# Side-chain choices for a nanobody against a ribosomal protein domain

The starting design was a 120-residue nanobody seated on a mostly helical face of its target, a ribosomal protein eL8/eL30/eS12/Gadd45 domain-containing protein from Eubacteriales. All structures here were computer models, and the effects on binding were predicted from them rather than measured.

Target sequence: MRPDKVLSMIGIAARAGSIASGEFSTEKAVKGGKACLVILAKDASQNTRKHFSDMCGYRHIPLYEYADKKQLGNCIGKECRASMAVTDQNLAGAIVKKLTETEQLNNGGNR

Starting nanobody: QVQLQESGGGLVQPGGSLRLSCAASGFTIDELYTYWVRQAPEKGLEWVSTIEGEGGSTYYKDSVKGRFTVSRDNAKNTLYLQMNSLKPEDAAQYYCATEVNDYYRSKSYRGQGTQVTVSS

Predicted starting complex, target first:
Amino acid sequence: MRPDKVLSMIGIAARAGSIASGEFSTEKAVKGGKACLVILAKDASQNTRKHFSDMCGYRHIPLYEYADKKQLGNCIGKECRASMAVTDQNLAGAIVKKLTETEQLNNGGNR
Amino acid sequence: QVQLQESGGGLVQPGGSLRLSCAASGFTIDELYTYWVRQAPEKGLEWVSTIEGEGGSTYYKDSVKGRFTVSRDNAKNTLYLQMNSLKPEDAAQYYCATEVNDYYRSKSYRGQGTQVTVSS
Repeated sequence: MRPDKVLSMIGIAARAGSIASGEFSTEKAVKGGKACLVILAKDASQNTRKHFSDMCGYRHIPLYEYADKKQLGNCIGKECRASMAVTDQNLAGAIVKKLTETEQLNNGGNR
Repeated sequence: QVQLQESGGGLVQPGGSLRLSCAASGFTIDELYTYWVRQAPEKGLEWVSTIEGEGGSTYYKDSVKGRFTVSRDNAKNTLYLQMNSLKPEDAAQYYCATEVNDYYRSKSYRGQGTQVTVSS
């Protein structure tokens, strides 16, 4: 299986100390003004989705759903993770670029 | 067997330049993300720069933008970091690294590092 570009960039951010993961740490990064991007697993609970959607919407922080809890945890060397924050602005921008490119390819492929 | 070996570190005066090299084996550098991180004494790892495998887009930490350039030579399977206008704050052990993430696992590979010292 070919490496996933989004998960690889998240892994780079983790190795550089620029990921806060898990509900508590993600929320702390968002409320503390450190979060530049929030990523939720697609299999996160409805409560988790609502919580971070409200929080990020209020603070104008980009929020994306990607992968599942197992994949997100694995790419940062952890167990399952429903949520994480990217705390470096340049890495966050790079990740968003890949997320939007992936969405465009997936939507095109469905046709 | 993924291997990465950095070279080109040394002592340089403030304002000076160095070019770091990272020879890669066990993968082709145009297939994976490769990146530079650094570690100064009493500090954690700090991301410096990334180059994408496909497309070759580059990304930089704000404090090095305009001074550092990441590049690669696919024929030599070698990653480079050109460092100009060096400051004392850039002194660190520099590592090149790559990430391999698949559906079931994540692996990261990092070289042994090369020391950059900036002093008058």

Numbering runs sequentially along each chain, without an antibody scheme. In the binder's CDR1, L32 lay against target P3, Y33 covered target K5, M9 and I12, and Y35 also met I12. Framework W47 rested on target A16, N90 and L91. From CDR2, E52 and E54 formed salt bridges with target K98 and K5 respectively, while Y59 sat on target A94.

In CDR3, E99 paired with target R15, to which binder S108 made a hydrogen bond. Binder N101 shared a backbone hydrogen bond with target D4 and nestled against target L7, S8 and C75. Binder Y103 and S106 touched target Q71 and N74. Each variant was made from the incumbent, meaning the best design up to that point.

## Around target R15, I12 and K97

The CDR3 replacement S108K was disfavored by the calculation. Serine had touched and hydrogen-bonded to target R15, whereas the lysine variant could not be placed reliably on the target. A long, positive side chain beside an arginine would plausibly cause both crowding and repulsion.

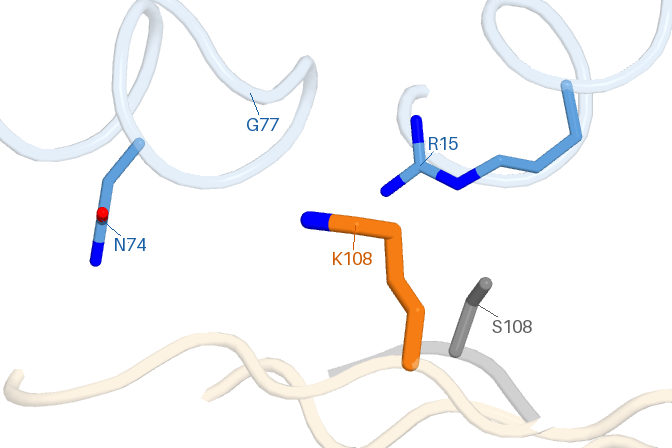
Binder S108K near target R15, N74 and G77, with the old side chain in gray, the new one in orange and target residues in blue. Here and below, any dashes link polar atoms that lie close in one sampled model; the description keeps to bonds found in a majority of the models.

With Y35V in CDR1, the modelled interface deteriorated sharply. The tyrosine had leaned on target I12, and no dependable binding arrangement emerged without it. Valine is hydrophobic but short, so it probably could not reach the surface that the ring had covered.

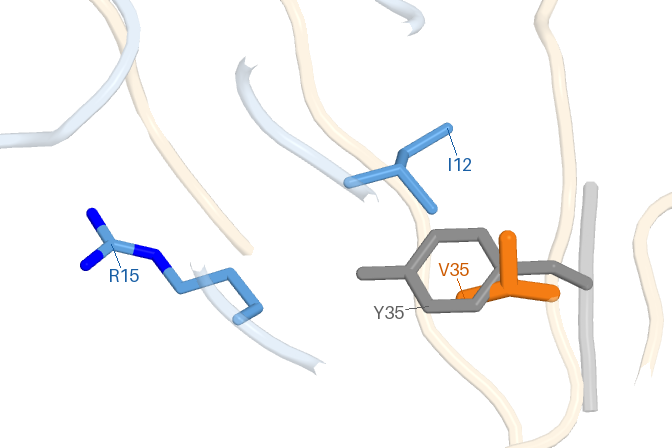
The binder's Y35V replacement beside target I12 and R15.

S57G, in CDR2, left the prediction essentially unchanged. Serine had only grazed target K97, and glycine made no lasting contact, so there seemed little to gain or lose here. The starting design remained the incumbent.

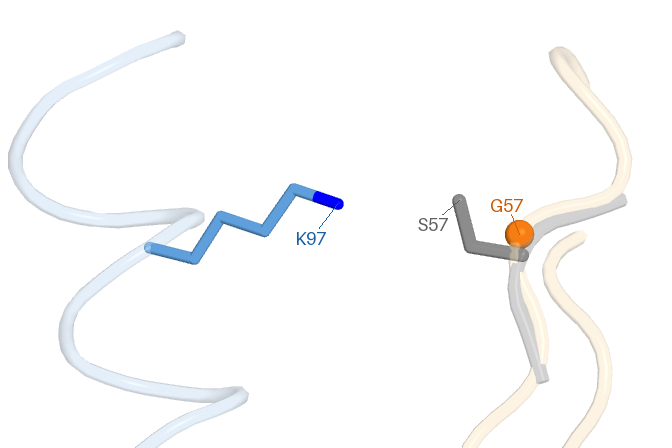
Binder S57G shown with target K97.

## CDR3 along the target helices

Combining Y35K in CDR1 with Y103D in CDR3 was computed to be strongly unfavorable. Rings that had rested on target I12 and Q71 both gave way to charges, and the binder's placement became uncertain. Given the valine result, losing Y35 was a reasonable suspect, although this pair could not separate the effects.

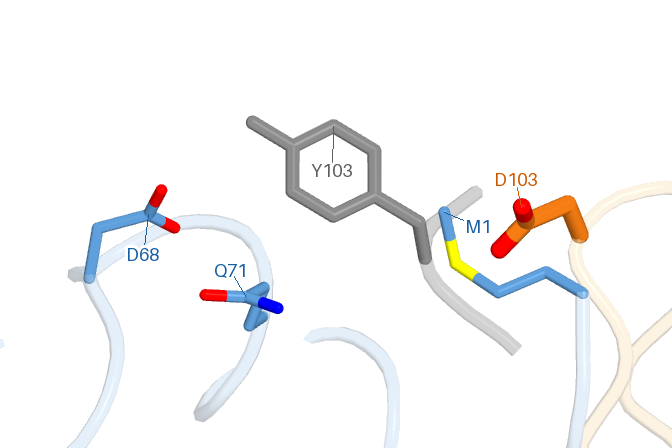
Binder Y103D near target M1, D68 and Q71, with the variant superimposed on the earlier design's pose.

Y103G on its own was predicted to stabilize the complex, and this variant became the incumbent. Where tyrosine had pressed against target Q71, glycine merely brushed target L7, Q71 and N74. Binder N101 gained a hydrogen bond to target N74, while binder L32 lost its contact with target P3. Removing the ring may have let CDR3 settle into a better position, which would explain how giving up a direct contact could help.

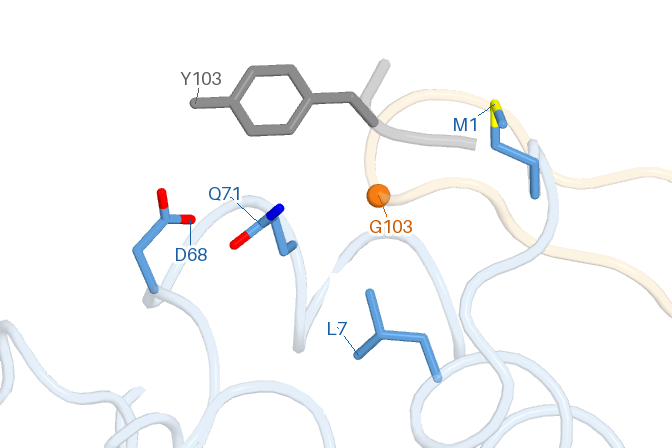
Binder Y103G among target M1, L7, D68 and Q71.

The calculation disfavored the CDR3 combination E99M, N101S and G103D. Methionine still lay against target G11 and I12 but could not form the salt bridge to R15. Serine preserved the backbone hydrogen bonds with target D4 and S8 but lost the bond to N74. Aspartate hydrogen-bonded to target Q71 while bringing negative charge near target D4. These costs apparently outweighed the gains, which included a bond from binder S106 to the backbone of target N74.

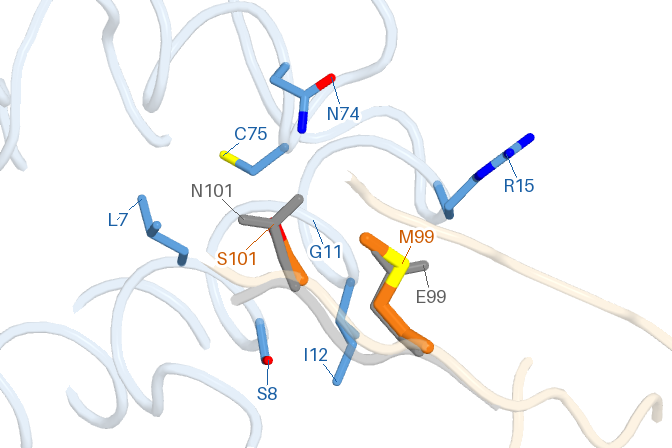
Binder N101S and E99M with target L7, S8, I12, R15 and N74.

Another CDR3 set, E99Y, N101W and S106L, was predicted to destabilize the complex severely. The old residues had supplied the salt bridge to target R15, hydrogen bonds with target D4, S8 and N74, and a light touch on N74. The variant yielded no trustworthy pose. Large aromatics may have been hard to fit into these polar sites, but no single replacement could be blamed.

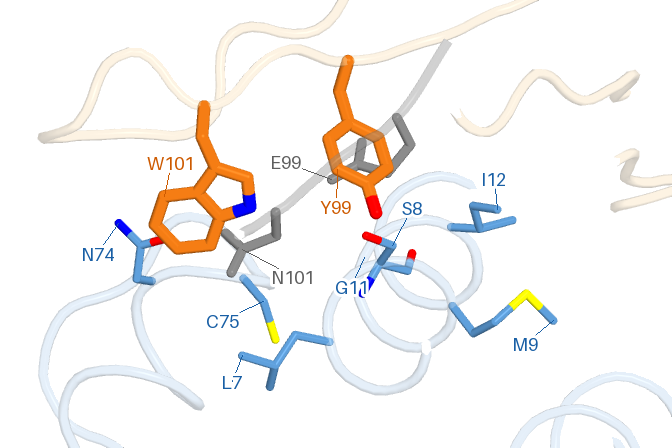
Binder N101W and E99Y overlaid on the earlier design's pose, near target L7, S8, I12, N74 and C75.

S108M, also in CDR3, was computed to be highly unfavorable. Methionine lay against target R15 without serine's hydrogen bond. Binder E99 lost contact with target I12, binder V100 left target P3, and binder N101 lost its backbone bond to target S8. New contacts from binder L32, W47 and G103 did not compensate. Together with the lysine result, this suggested that position 108 suited a small hydrogen-bonding side chain.

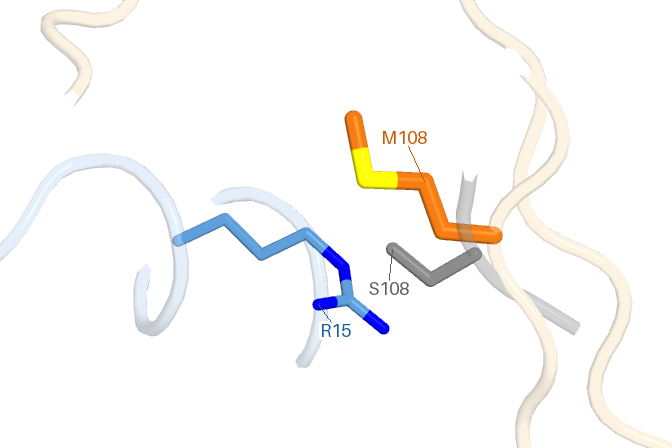
Binder S108M next to target R15.

## The target's N-terminus and first helix

The modelled interface deteriorated with the CDR1 pair E31D and Y33W. Either acid at binder position 31 only skimmed target P3. Tryptophan retained the contacts with target K5, S8, M9 and I12 and extended to K98, but binder N101 lost its hydrogen bond to target N74. The larger ring may have shifted the binder enough to disturb CDR3, though it was not tested alone.

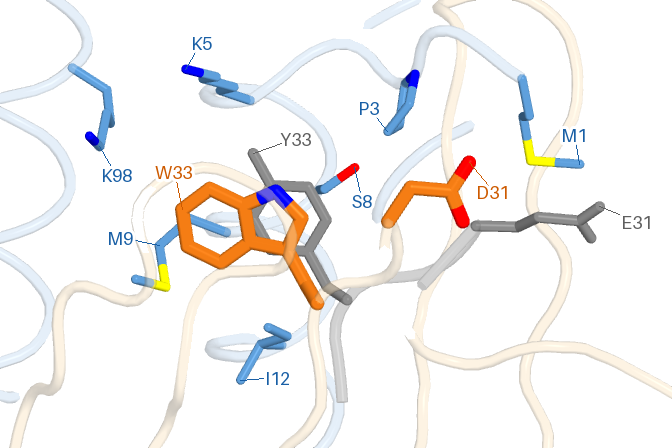
Binder Y33W and E31D with target P3, K5, S8, M9, I12 and K98.

A variant spanning all three CDRs, with Y33Q, T50W and V100Y, was disfavored by the calculation. Glutamine hydrogen-bonded to the backbone of target K5 and still touched M9, but no longer covered S8 or I12. Binder position 50 traded target I12 for M9 and A94, while position 100 stayed on target P3. Binder N101 lost its contacts with target N74 and C75, and binder E52 approached the like-charged target E101. Poorer coverage of target I12 and a loosened CDR3 were both plausible causes.

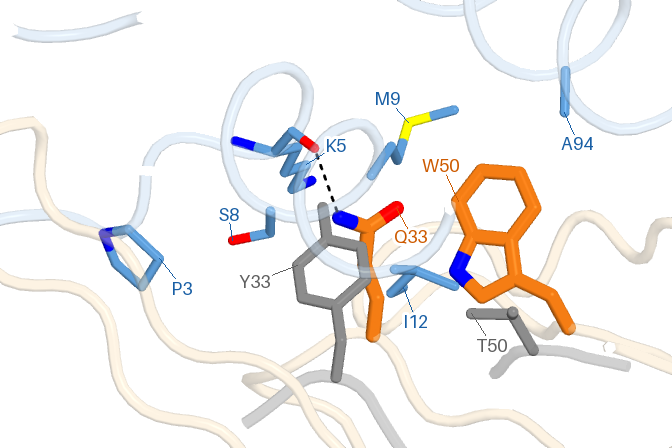
Binder Y33Q and T50W near target K5, S8, M9, I12 and A94.

Y35D in CDR1 plus V100T in CDR3 was predicted to destabilize the complex greatly. The original residues had contacted target I12 and R15 through the ring and target P3 through the valine, but the new complex could not be modelled with confidence. Aspartate might seem a natural partner for arginine, yet it offers little surface to an isoleucine. The result again pointed toward a need for the ring.

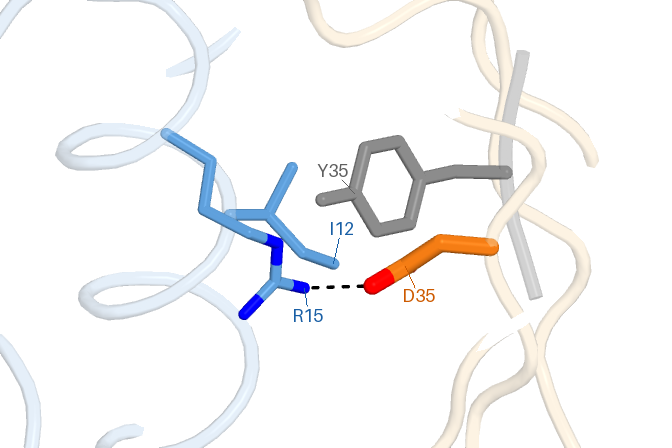
Binder Y35D beside target I12 and R15.

The calculation strongly disfavored N101E with D102A in CDR3. Binder D102 had been only marginally in contact with target R2 and D4, whereas N101 had linked target D4, L7 and S8 with N74 and C75. No reliable pose remained to inspect. Putting a longer, charged side chain into the asparagine's closely fitted site seemed the likelier problem.

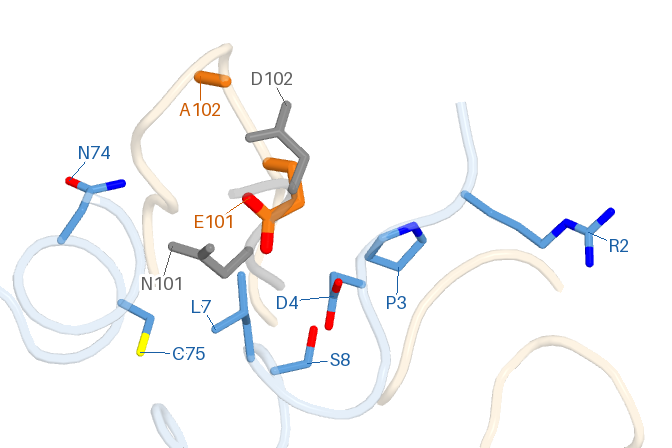
Binder N101E and D102A with target R2, D4, L7, S8, N74 and C75.

With Y33F in CDR1 and G53A and E54Y in CDR2, the modelled interface improved, and all three were carried forward. Phenylalanine kept the contacts with target K5, S8, M9 and I12 and added P3. Alanine came just within reach of target P3, while neither residue at binder position 54 held a steady contact. Binder E52 also settled against target K5, and binder E99 against target S8. A ring without the hydroxyl may have suited this partly nonpolar patch, but the credit belonged to the set.

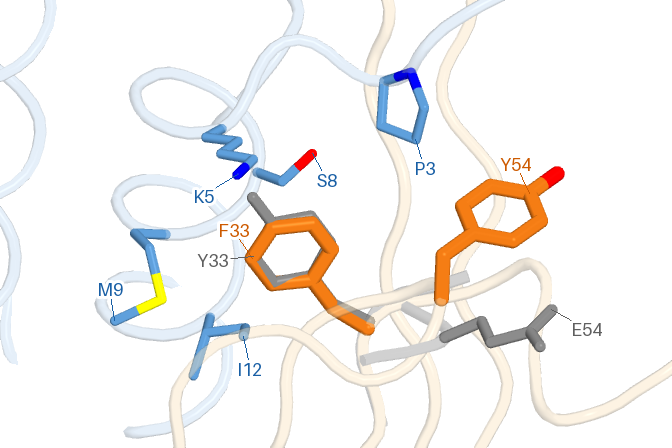
Binder Y33F and E54Y shown with target P3, K5, S8, M9 and I12.

A53D in CDR2 together with D102E in CDR3 was computed to be unfavorable. Aspartate exchanged a faint contact with target P3 for a salt bridge to target R2, while glutamate gave up position 102's contact with target M1. Binder Y35 also drew away from target R15, and binder E99 from target S8 and I12. Gains at the rim, including binder Y54 on target R2, apparently could not repay looser packing at the center.

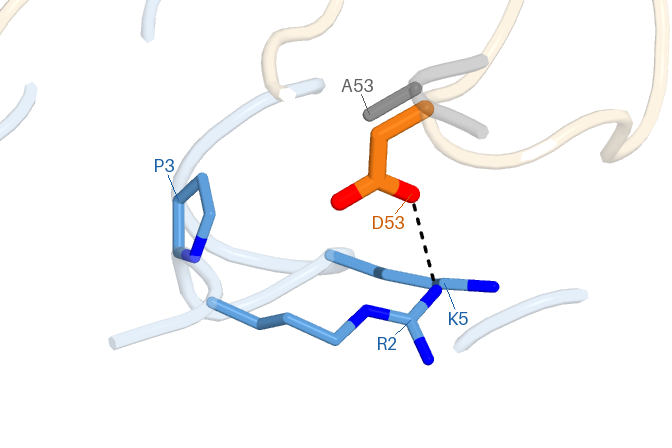
Binder A53D near target R2, P3 and K5.

T34N in CDR1 with V100Y in CDR3 was favored by the calculation and became the incumbent. Binder position 34 had no persistent target contact before or after, and tyrosine rested on target P3 as valine had. Aromatic rings often stack well on proline, but the contacts did not explain this gain. V100Y had also appeared in a disfavored set, a reminder that a combination's result need not apply to each member.

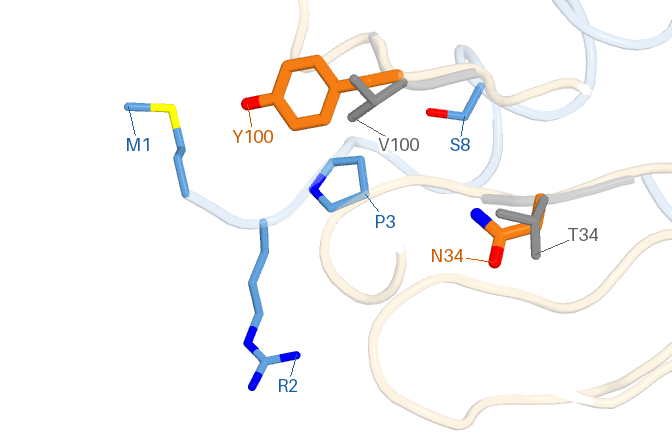
Binder V100Y and T34N with target M1, R2, P3 and S8.

## CDR2 at the target's lysines, alongside CDR3

The modelled interface deteriorated greatly when Y59E in CDR2 was combined with E99Q and N101L in CDR3. Glutamate stayed on target A94 and replaced a hydrogen bond to target K98 with salt bridges to K97 and K98. Glutamine, however, lost the salt bridge to target R15, and binder S108 lost its bond to that arginine too. Leucine still touched target L7 and C75 but made none of asparagine's hydrogen bonds. The polar network of CDR3 probably mattered more than the added charge pairs.

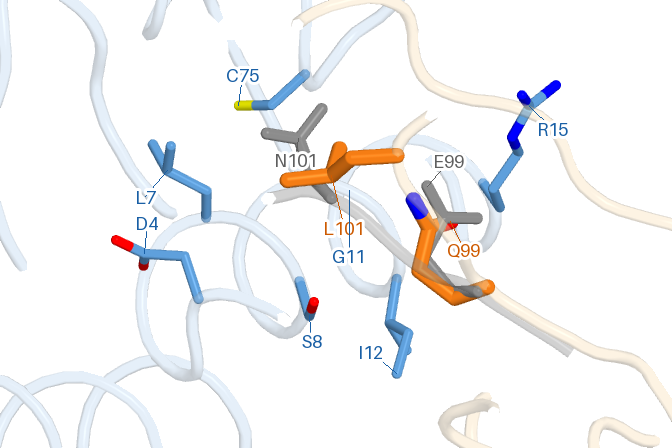
Binder E99Q and N101L among target D4, L7, S8, I12, R15 and C75.

Y54N and Y59D in CDR2, with G103L in CDR3, were computed to be roughly neutral, so the incumbent stayed. Asparagine only grazed target P3, where tyrosine had by now been resting on R2 and P3. Aspartate kept target A94 and formed salt bridges with K97 and K98, and leucine lay against target Q71. Hydrogen bonds from binder D62 to target N90 and from binder N101 to target N74 disappeared, and binder E52 neared target E101. Gains and losses may simply have cancelled.

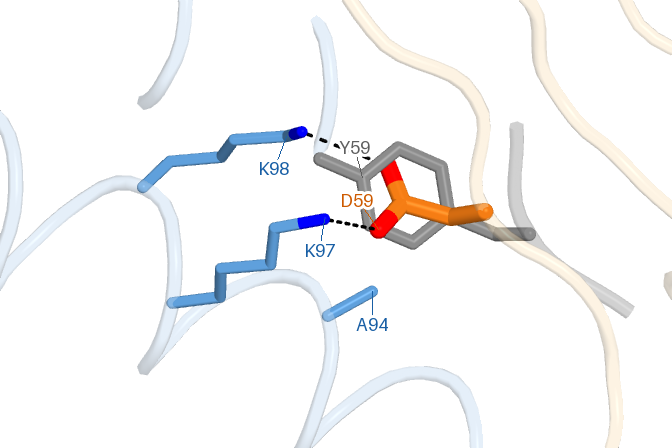
Binder Y59D beside target A94, K97 and K98.

## The interface as a whole

The best design of the series carried Y33F, T34N, G53A, E54Y, V100Y and Y103G. The calculation favored it strongly over the start, and its interface was modelled with confidence.

Final nanobody: QVQLQESGGGLVQPGGSLRLSCAASGFTIDELFNYWVRQAPEKGLEWVSTIEAYGGSTYYKDSVKGRFTVSRDNAKNTLYLQMNSLKPEDAAQYYCATEYNDGYRSKSYRGQGTQVTVSS

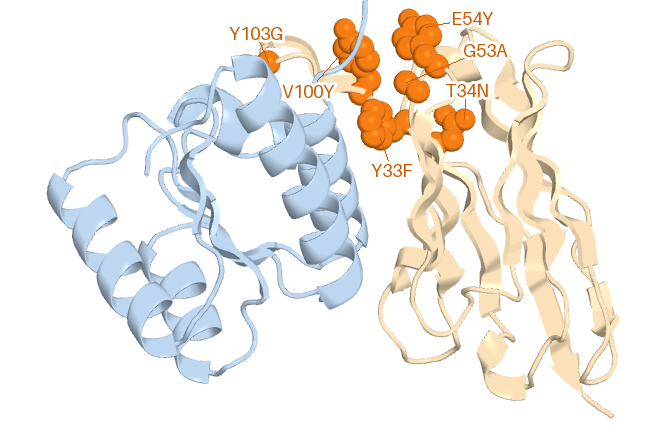
The whole final complex, with the target in pale blue, the binder in pale orange and side chains that differ from the start as orange spheres.

The predictions favored aromatic cover over the target's first helix, with binder F33 across target P3, K5, S8, M9 and I12, and binder Y35 on target I12 and R15. Beside this they favored precise polar partners: an acid at binder position 99 and a small serine at 108 for target R15, and asparagine at 101 to connect target D4, S8 and N74. Glycine was preferred to tyrosine at binder position 103, the only improvement isolated to one replacement.

Around that core, the favored design surrounded target P3 with binder A53, Y54 and Y100, although these arrived only in combinations. Binder E52 paired with target K5 and K98, and framework W47, K61 and D62 met the target's D88, N90 and L91 patch. Binder position 57 appeared tolerant, as did 59 within one neutral set.

The predictions argued against removing the ring at binder position 35, placing a long side chain at 108, or adopting sets that replaced E99 or N101 or put tryptophan or glutamine at 33. Extra salt bridges at the rim brought no predicted benefit when central packing or hydrogen bonds were lost along the way.